The binder covered a mostly helical face of a DUF3106 domain-containing protein from Stenotrophomonas, where nonpolar side chains lay among polar and charged ones. All structures and binding outcomes here were predicted, and none was tested by experiment.

Target sequence: SPAQREALLAPLRDRWNGADPAQRQRMLSHGQRWQSMSPEERDKARRGLRRFEHMSPEQREQARALFGQMRDLSPTQRDAMRERWSQMTADERREWVRDNPPPAKPR

Starting nanobody, numbered sequentially rather than by an antibody scheme: QVQLVESGGGLVQPGGRLRLSCAASGFTGKIYLQQWYRQSPGTERELVAAINTSFGIPDYGDSVKGRFTISRDNAKTTVYLEMNSLKPEDTATYYCSAKAGGKQYWGRGTQVTVSS

Predicted complex (target, then binder):
Amino acid sequence: SPAQREALLAPLRDRWNGADPAQRQRMLSHGQRWQSMSPEERDKARRGLRRFEHMSPEQREQARALFGQMRDLSPTQRDAMRERWSQMTADERREWVRDNPPPAKPR
Amino acid sequence: QVQLVESGGGLVQPGGRLRLSCAASGFTGKIYLQQWYRQSPGTERELVAAINTSFGIPDYGDSVKGRFTISRDNAKTTVYLEMNSLKPEDTATYYCSAKAGGKQYWGRGTQVTVSS
């Protein structure tokens, strides 16, 4: 219905209307990347987004920090880094994030 | 001021070896990735090797795998590239690169020439 459509679209519209030019360019870039993804790639991204949405604020910060570094790594390095991360305790992860903070906004 | 200074380049015969060094200074943020690139005239810059600083995990371009080794000193201010079994096609300007705070920084490069 029109009301259901508006409830879905309003948050996006509000974010766009409140965004500065750099923020808007990022939104457009994300849309372009999404459109170029295969169905399998989109499914993987959706699963990752669902996990992220259920994380605590601390867990989200850790994920952003880890993802920020992994974006610059090769697949081999990413696999090794994921394995190392899986073996770390919560305290070790906090210490790592303190030393390797996520990139400054807007990323 | 941020600086990356390469050294150790030179002229060497095929089959020879060289060790490049890259000293980093002036960084206010943590360096999280250190890399070596190379470029020959008329070509694009090519990633040769990279090492992440948190866990020391290296990776290499296919053309140098098994012949080159990237490493860091314990103080983590200098990165090295050990180049063994050098070939004429390894001739290039080699550039040190580092990523910190979401930005990428470059050295001025050092020339490596492999000639018979």
């Amino acid at each position: 219905s029109p009301a259901q459509r508006e409830a879905l679209l309003a948050p996006l519209r509000d974010r766009w209307n409140g965004a500065d030019p750099a923020q808007r360019q990022r939104m457009l870039s994300h849309g372009q990347r999404w459109q170029s993804m295969s169905p399998e790639e989109r499914d993987k991204a959706r699963r990752g987004l669902r996990r992220f949405e259920h994380m605590s604020p601390e867990q989200r910060e850790q994920a952003r920090a880890l993802f920020g570094q992994m974006r610059d790594l090769s697949p081999t390095q990413r696999d090794a880094m994921r394995e190392r991360w899986s073996q770390m305790t919560a305290d070790e992860r906090r210490e790592w994030v303190r030393d390797n903070p996520p990139p400054a906004k807007p990323r | 001021q941020v600086q990356l200074v390469e050294s150790g380049g030179g002229l060497v015969q095929p089959g020879g070896r060289l060790r490049l060094s890259c000293a980093a200074s002036g960084f206010t943020g943590k360096i999280y990735l250190q890399q070596w690139y190379r470029q020959s005239p008329g070509t694009e810059r090519e990633l040769v090797a990279a090492i992440n600083t948190s866990f020391g995990i290296p990776d290499y371009g296919d053309s140098v795998k098994g012949r080159f080794t990237i490493s860091r000193d314990n103080a983590k201010t200098t990165v090295y590239l050990e180049m063994n079994s050098l070939k004429p096609e390894d001739t290039a300007t080699y550039y040190c690169s580092a990523k910190a705070g979401g930005k990428q920084y470059w050295g001025r490069g050092t020339q490596v020439t492999v000639s018979s």

At the start, the binder's CDR1 and CDR3 loops met the target's Asp72, while CDR2 lay across a stretch from Ser74 to Trp96. Every edit below was to the binder.

## Design 1

Swapping in Tyr32→His/Ile57→Trp/Pro58→Lys gave a much weaker predicted binder. In CDR1, Tyr32 had hydrogen-bonded to the target's Asp72. In CDR2, Ile57 had rested against the target's Gln77, Ala80 and Met81, while Pro58 only grazed Gln77. No reliable pose emerged, so crowding by the bulky tryptophan was only a possible cause.

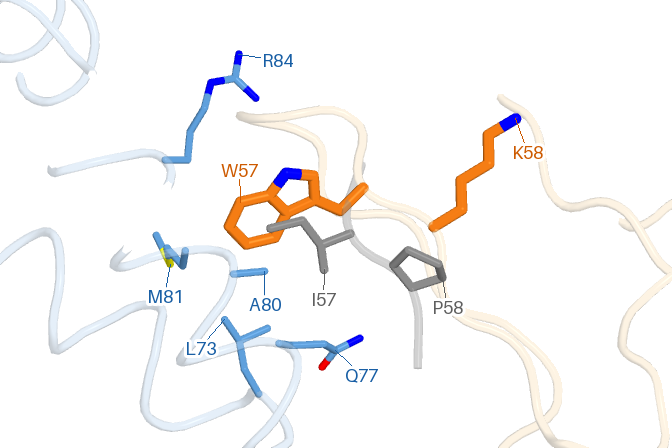
Ile57→Trp and Pro58→Lys near the target's Gln77, Ala80 and Met81, with old side chains gray, new ones orange and target residues blue. Only one of the repeated predictions is pictured each time, with dashes for its possible hydrogen bonds; the text counts only contacts that most of the models share.

## Design 2

For the Tyr32→Lys/Ser54→Leu variant, predicted binding strength shrank. Ser54, in CDR2, had hydrogen-bonded to the target's Trp96, which leucine's side chain could not do. Lysine offered a charge to the target's Asp72 but gave up the ring that lay against Gln69. Their placement was uncertain.

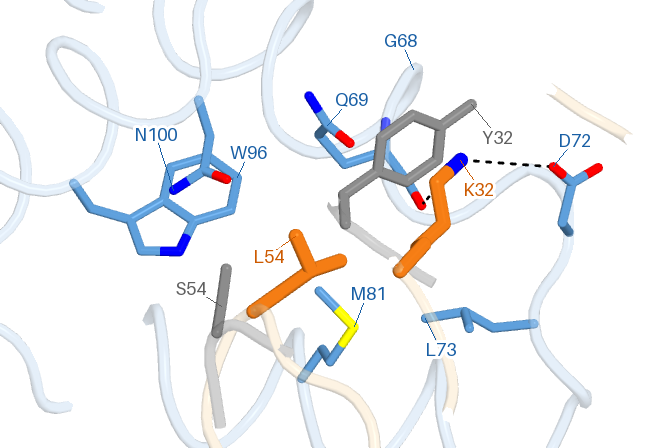
Ser54→Leu and Tyr32→Lys near the target's Gln69, Asp72 and Trp96.

## Design 3

My read on Ile51→Asn/Ser54→Gly/Lys99→His: probably no real difference in modelled affinity. Position 51 stayed marginal, and Gly54 bonded to the target's Trp96 through its backbone. In CDR3, His99 touched the target's Asp72 without lysine's salt bridge. New contacts from the binder's Asn52 to the target's Gln69, Leu73 and Met81 may have compensated. The start remained the running best.

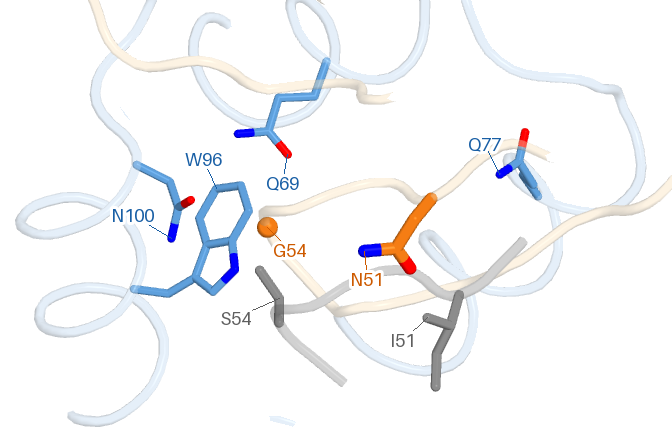
Ser54→Gly and Ile51→Asn near the target's Gln69, Gln77 and Trp96.

## Design 4

Introducing Tyr32→Asp/Ser54→Leu/Asp59→Gly brought a steep decline in predicted binding. No dependable pose was found. Asp32 would have put like charge beside the target's Asp72, and the other edits removed side chains that hydrogen-bonded to the target's Trp96 and Ser74.

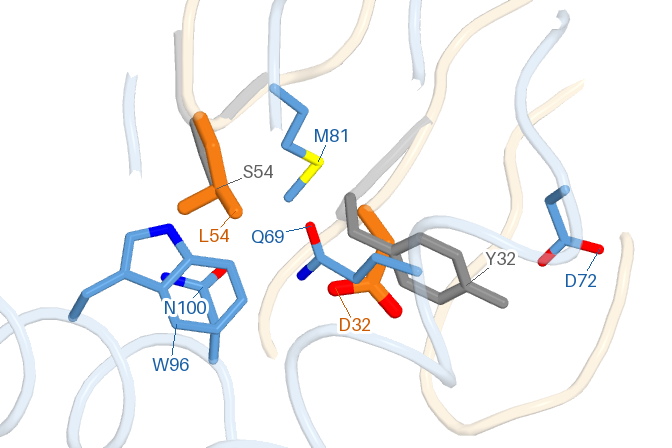
Ser54→Leu and Tyr32→Asp laid onto the earlier pose, near the target's Asp72 and Trp96.

## Design 5

The expected effect of Phe55→Tyr/Asp59→Leu on affinity was strongly detrimental. Phe55, in CDR2, had nestled among the target's Met81, Arg84, Met88 and Trp96. A hydroxyl may have suited that largely nonpolar patch poorly, and Leu59 could not hydrogen-bond to the target's Ser74. The pose was unresolved.

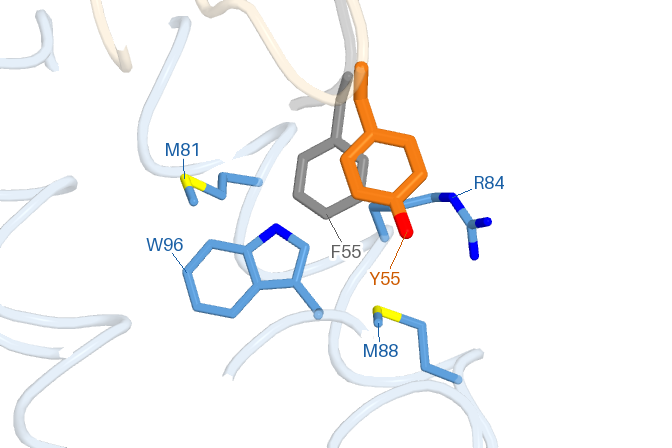
Phe55→Tyr laid onto the earlier pose, among the target's Met81, Arg84, Met88 and Trp96.

## Design 6

With Ile51→Ala/Asp59→Glu swapped in, the binder ended up weaker in the prediction. Glutamate kept the charge, but its extra length may have spoiled the bond to the target's Ser74. Ile51 had hardly touched the target, though it may have supported CDR2. Without a credible pose, both ideas stayed tentative.

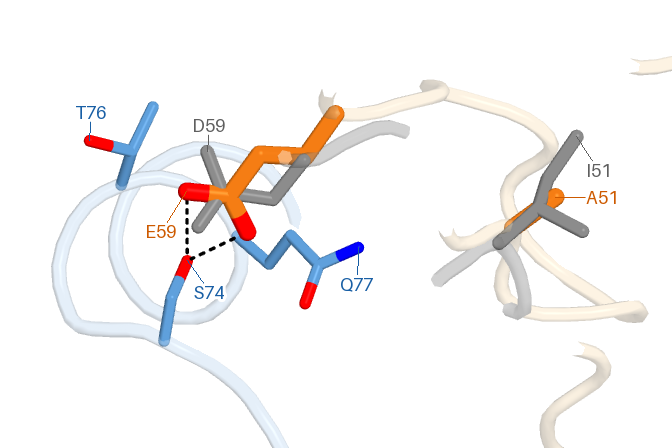
Asp59→Glu and Ile51→Ala near the target's Ser74, Thr76 and Gln77.

## Design 7

For Asn52→Gln/Asp59→Arg/Lys99→His, computed binding strength fell sharply, and the pose was uncertain. His99 had been tolerated in design 3, which cast suspicion on CDR2. There, Gln52 lengthened a side chain already brushing the target, and Arg59 put a long cation where a short acid had met the target's Ser74.

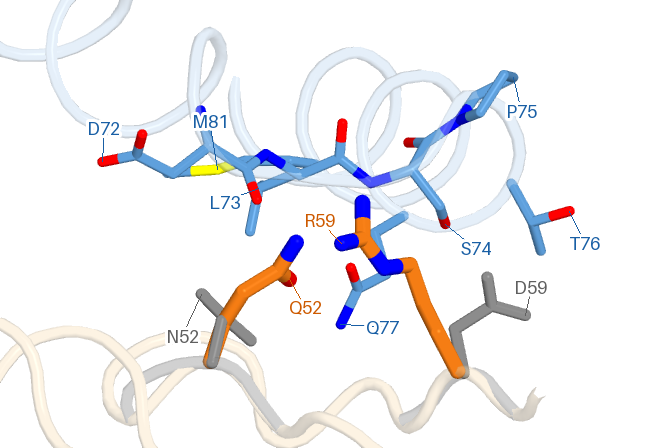
Asp59→Arg and Asn52→Gln laid onto the earlier pose, near the target's Leu73, Ser74 and Gln77.

## Design 8

I read Pro58→His/Asp59→Leu as a probable loss in predicted affinity. No trustworthy pose resulted. Leucine again removed the hydrogen-bonding partner of the target's Ser74, and losing proline may have loosened the binder's backbone beside it.

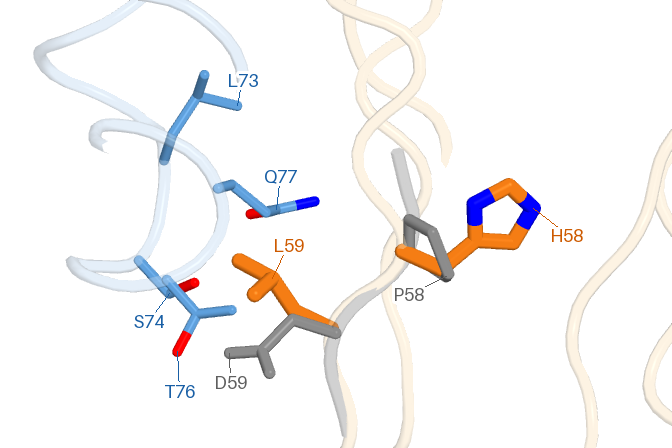
Asp59→Leu and Pro58→His laid onto the earlier pose, near the target's Ser74 and Gln77.

## Design 9

Introducing Tyr32→Leu/Phe55→Gln produced a large decline in modelled binding. Leucine had no polar group for the target's Asp72, while glutamine brought an amide to the patch around Met81 and Trp96. Either mismatch could have mattered, but no pose was firm enough to tell.

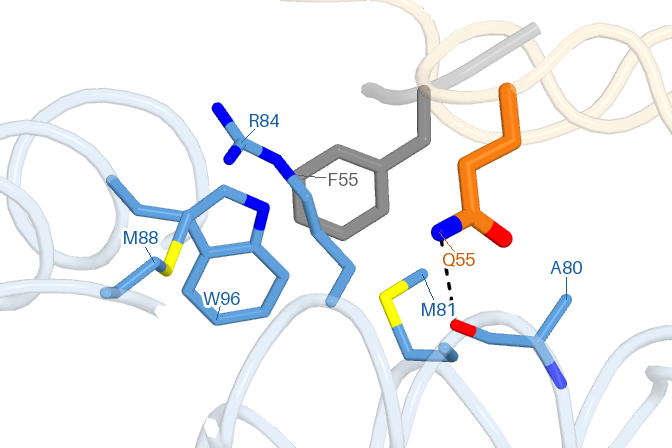
Phe55→Gln among the target's Met81, Arg84, Met88 and Trp96.

## Design 10

The predicted effect of Lys30→Arg/Phe55→Ser on affinity was detrimental. In CDR1, Lys30 had leaned on the target's Asn100, and arginine preserved its charge. Small, polar serine seemed the likelier problem, since it could cover little of phenylalanine's patch, though the pose was unreliable.

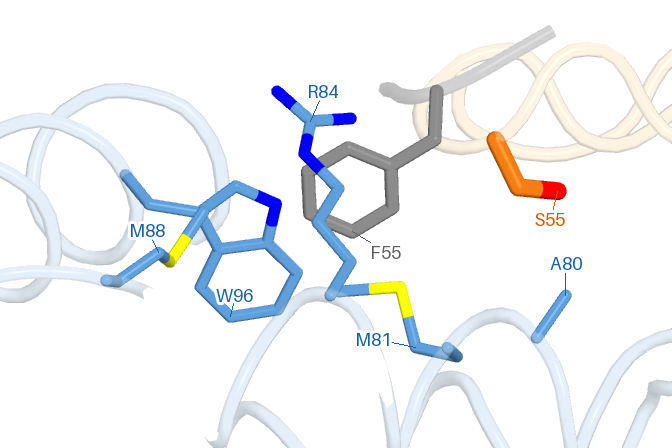
Phe55→Ser among the target's Met81, Arg84, Met88 and Trp96.

## Design 11

Swapping in Tyr32→Ser/Ile57→Val left a weaker predicted binder, with no settled pose. Both side chains shrank. Serine was perhaps too short to reach the target's Asp72, and valine offered less surface to Ala80 and Met81.

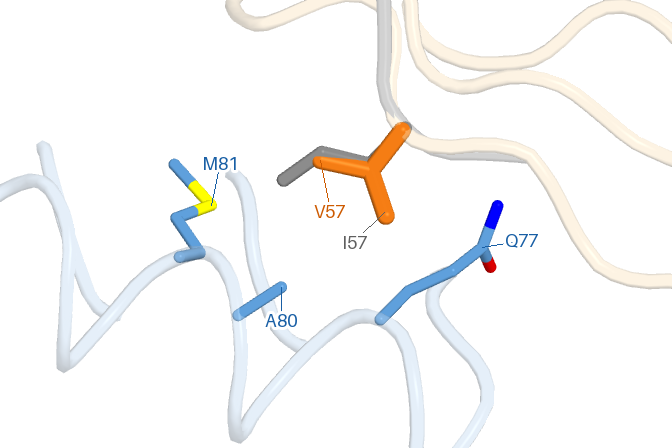
Ile57→Val beside the target's Gln77, Ala80 and Met81.

## Design 12

For the Phe55→Met/Gly102→Asp variant, predicted binding strength grew. Met55 kept phenylalanine's contacts with the target's Met81, Arg84 and Trp96, lost Met88, and added a backbone hydrogen bond to Arg84. The binder's Ser54 also gained a bond to the target's Gln69, although a few peripheral contacts lapsed.

A flexible nonpolar chain may have let CDR2 settle better. Position 102, in CDR3, made no lasting contact before or after, but its contribution could not be excluded. Both edits entered the running best.

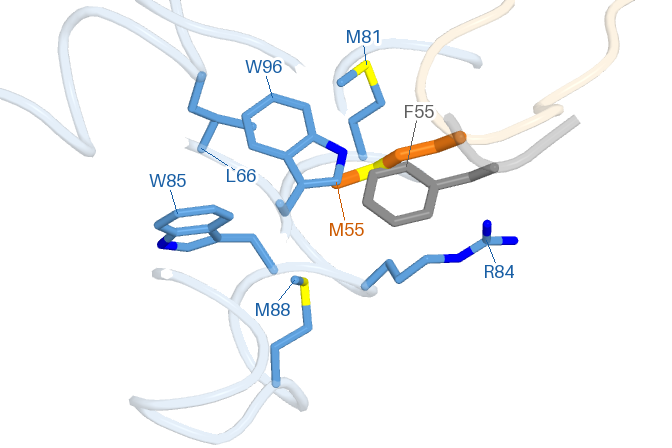
Phe55→Met among the target's Met81, Arg84, Met88 and Trp96.

## Design 13

My read on Ile57→Leu/Asp59→Pro was a probable large loss in computed affinity. Leu57 still touched the target's Ala80 and Met81 but lost Gln77, including the backbone hydrogen bond. Pro59 gave up the target's Ser74, Thr76 and Gln77. New contacts elsewhere, including the binder's Tyr60 against Gln77, apparently could not replace these anchors.

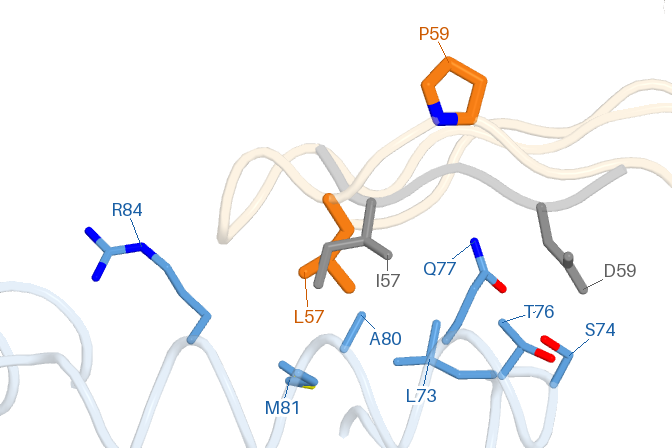
Ile57→Leu and Asp59→Pro near the target's Ser74, Gln77, Ala80 and Met81.

## Design 14

Introducing Tyr32→Arg/Thr53→Ile brought an improvement in predicted binding. Arg32 replaced tyrosine's hydrogen bond to the target's Asp72 with a salt bridge and lay against Gln69, despite the like charge of Arg71 nearby. The binder's Asn52 gained contacts with the target's Gln69 and Met81, while position 53 made no steady contact.

Lysine had fared poorly at 32, albeit alongside Leu54, so arginine's reach and flat, hydrogen-bonding tip may have mattered beyond charge. Both edits were carried forward.

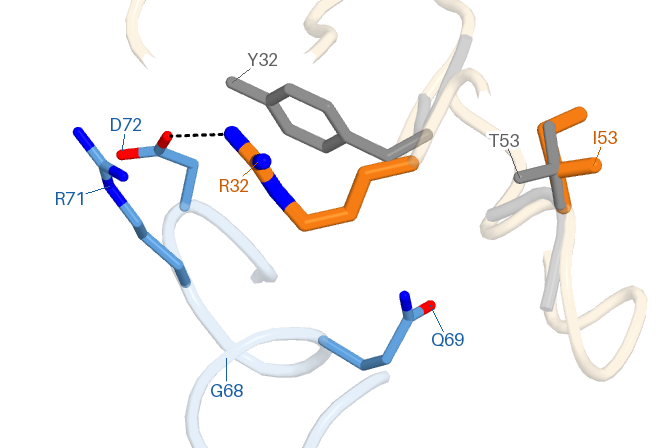
Tyr32→Arg and Thr53→Ile, with the target's Gln69, Arg71 and Asp72.

## Design 15

The expected effect of Asn52→Ala/Lys99→His/Gly101→Tyr on affinity was beneficial. In CDR3, Gly101 had only skimmed the target's Arg71. Tyr101 lay against the target's Gly68 and Pro103, hydrogen-bonded to Gln69 and the backbone of Pro101, and bonded through its own backbone to Arg71.

His99 exchanged the salt bridge to the target's Asp72 for a hydrogen bond. Ala52 gave up the target's Gln69 and Met81 for Leu73, and the binder's Arg32 gained a bond to the Arg71 backbone. Tyrosine's added coverage was a plausible cause, though not isolated. All three edits joined the running best.

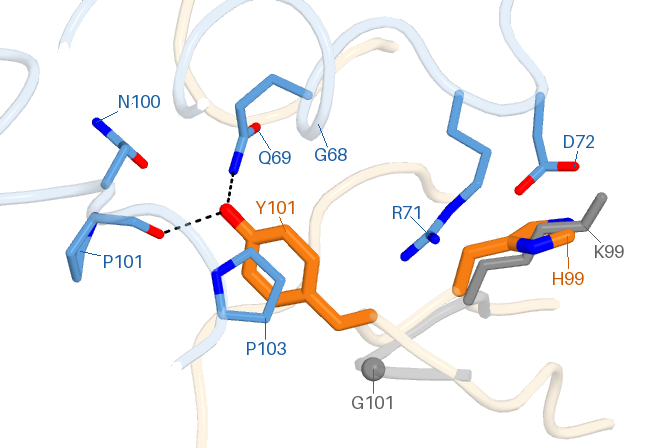
Gly101→Tyr and Lys99→His near the target's Gly68, Gln69, Arg71, Asp72 and Pro103.

## Design 16

Swapping in Arg32→Tyr/Asp102→Glu made the predicted binder weaker. Tyr32 hydrogen-bonded to the target's Asp72 but lost the salt bridge and the bond to the Arg71 backbone. In the running best, Asp102 had come to form a salt bridge with the target's Arg71, which the longer Glu102 hardly touched. The binder's Tyr101 also lost contacts, suggesting that these neighbours depended on one another.

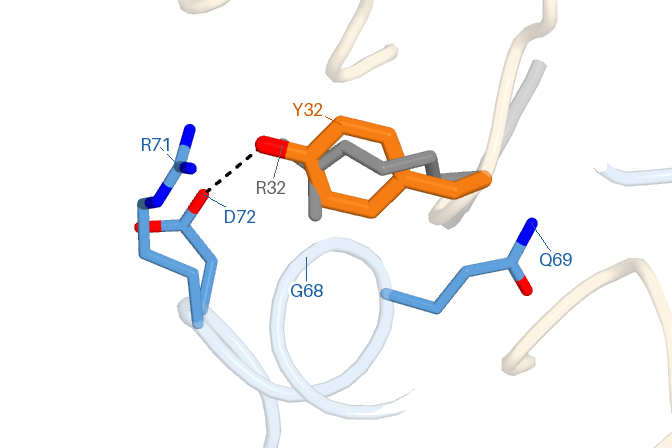
Arg32→Tyr beside the target's Gln69, Arg71 and Asp72.

## Design 17

For Ser54→Val/Asp102→Ala, modelled binding strength shrank. Val54 touched the target's Gln69, Trp96 and Asn100 but lacked serine's hydrogen bonds to the first two. Ala102 lost the salt bridge to the target's Arg71, and the binder's Tyr101 lost its hydrogen bonds. Extra nonpolar contact seemed a poor exchange for this polar network.

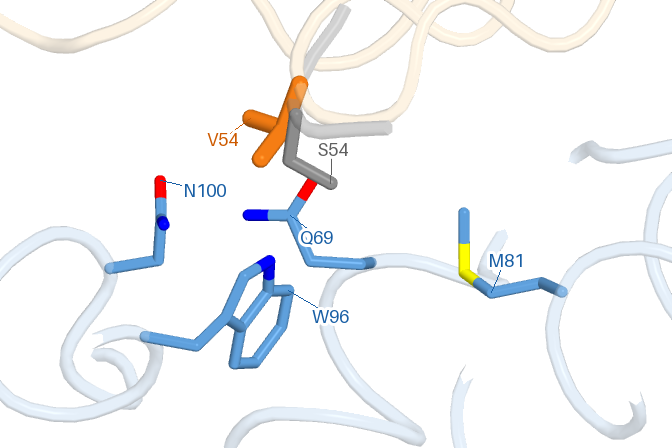
Ser54→Val near the target's Gln69, Trp96 and Asn100.

## What this target wants

Design 15 was the overall best, with a confidently modelled interface and far better predicted binding than the start. It carried Tyr32→Arg/Asn52→Ala/Thr53→Ile/Phe55→Met/Lys99→His/Gly101→Tyr/Gly102→Asp.

Final sequence: QVQLVESGGGLVQPGGRLRLSCAASGFTGKIRLQQWYRQSPGTERELVAAIAISMGIPDYGDSVKGRFTISRDNAKTTVYLEMNSLKPEDTATYYCSAHAYDKQYWGRGTQVTVSS

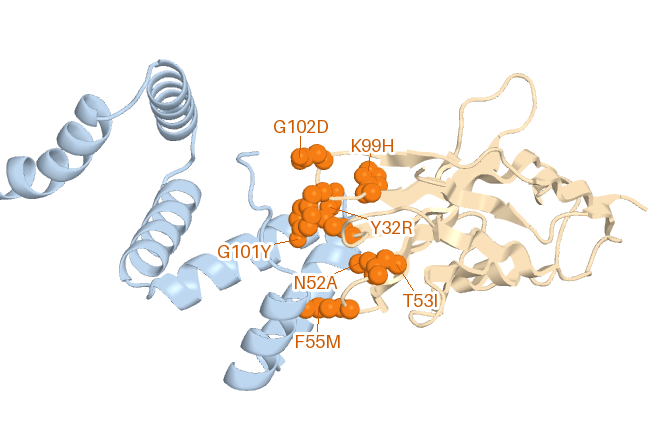
The final complex, with the target pale blue, the binder pale orange and side chains that differ from the start as orange spheres.

Because edits always came in groups, single-position preferences remained inferences. At the target's adjacent charges, the predictions favored arginine at binder position 32 for Asp72 and aspartate at 102 for Arg71. They also favored histidine at 99 beside Asp72, and tyrosine at 101 spanning the target's Gly68, Gln69 and Pro103.

In CDR2, they favored a small residue able to hydrogen-bond at 54, facing the target's Trp96, and nonpolar methionine at 55 against Met81, Arg84 and Trp96. Binder Ile57 and Asp59 appeared to anchor the loop at the target's Gln77 and Ser74, and every design that replaced either fared worse. The predictions also disfavored short or acidic side chains at 32, leucine or valine at 54, polar groups at 55, and lengthening or removing the acid at 102.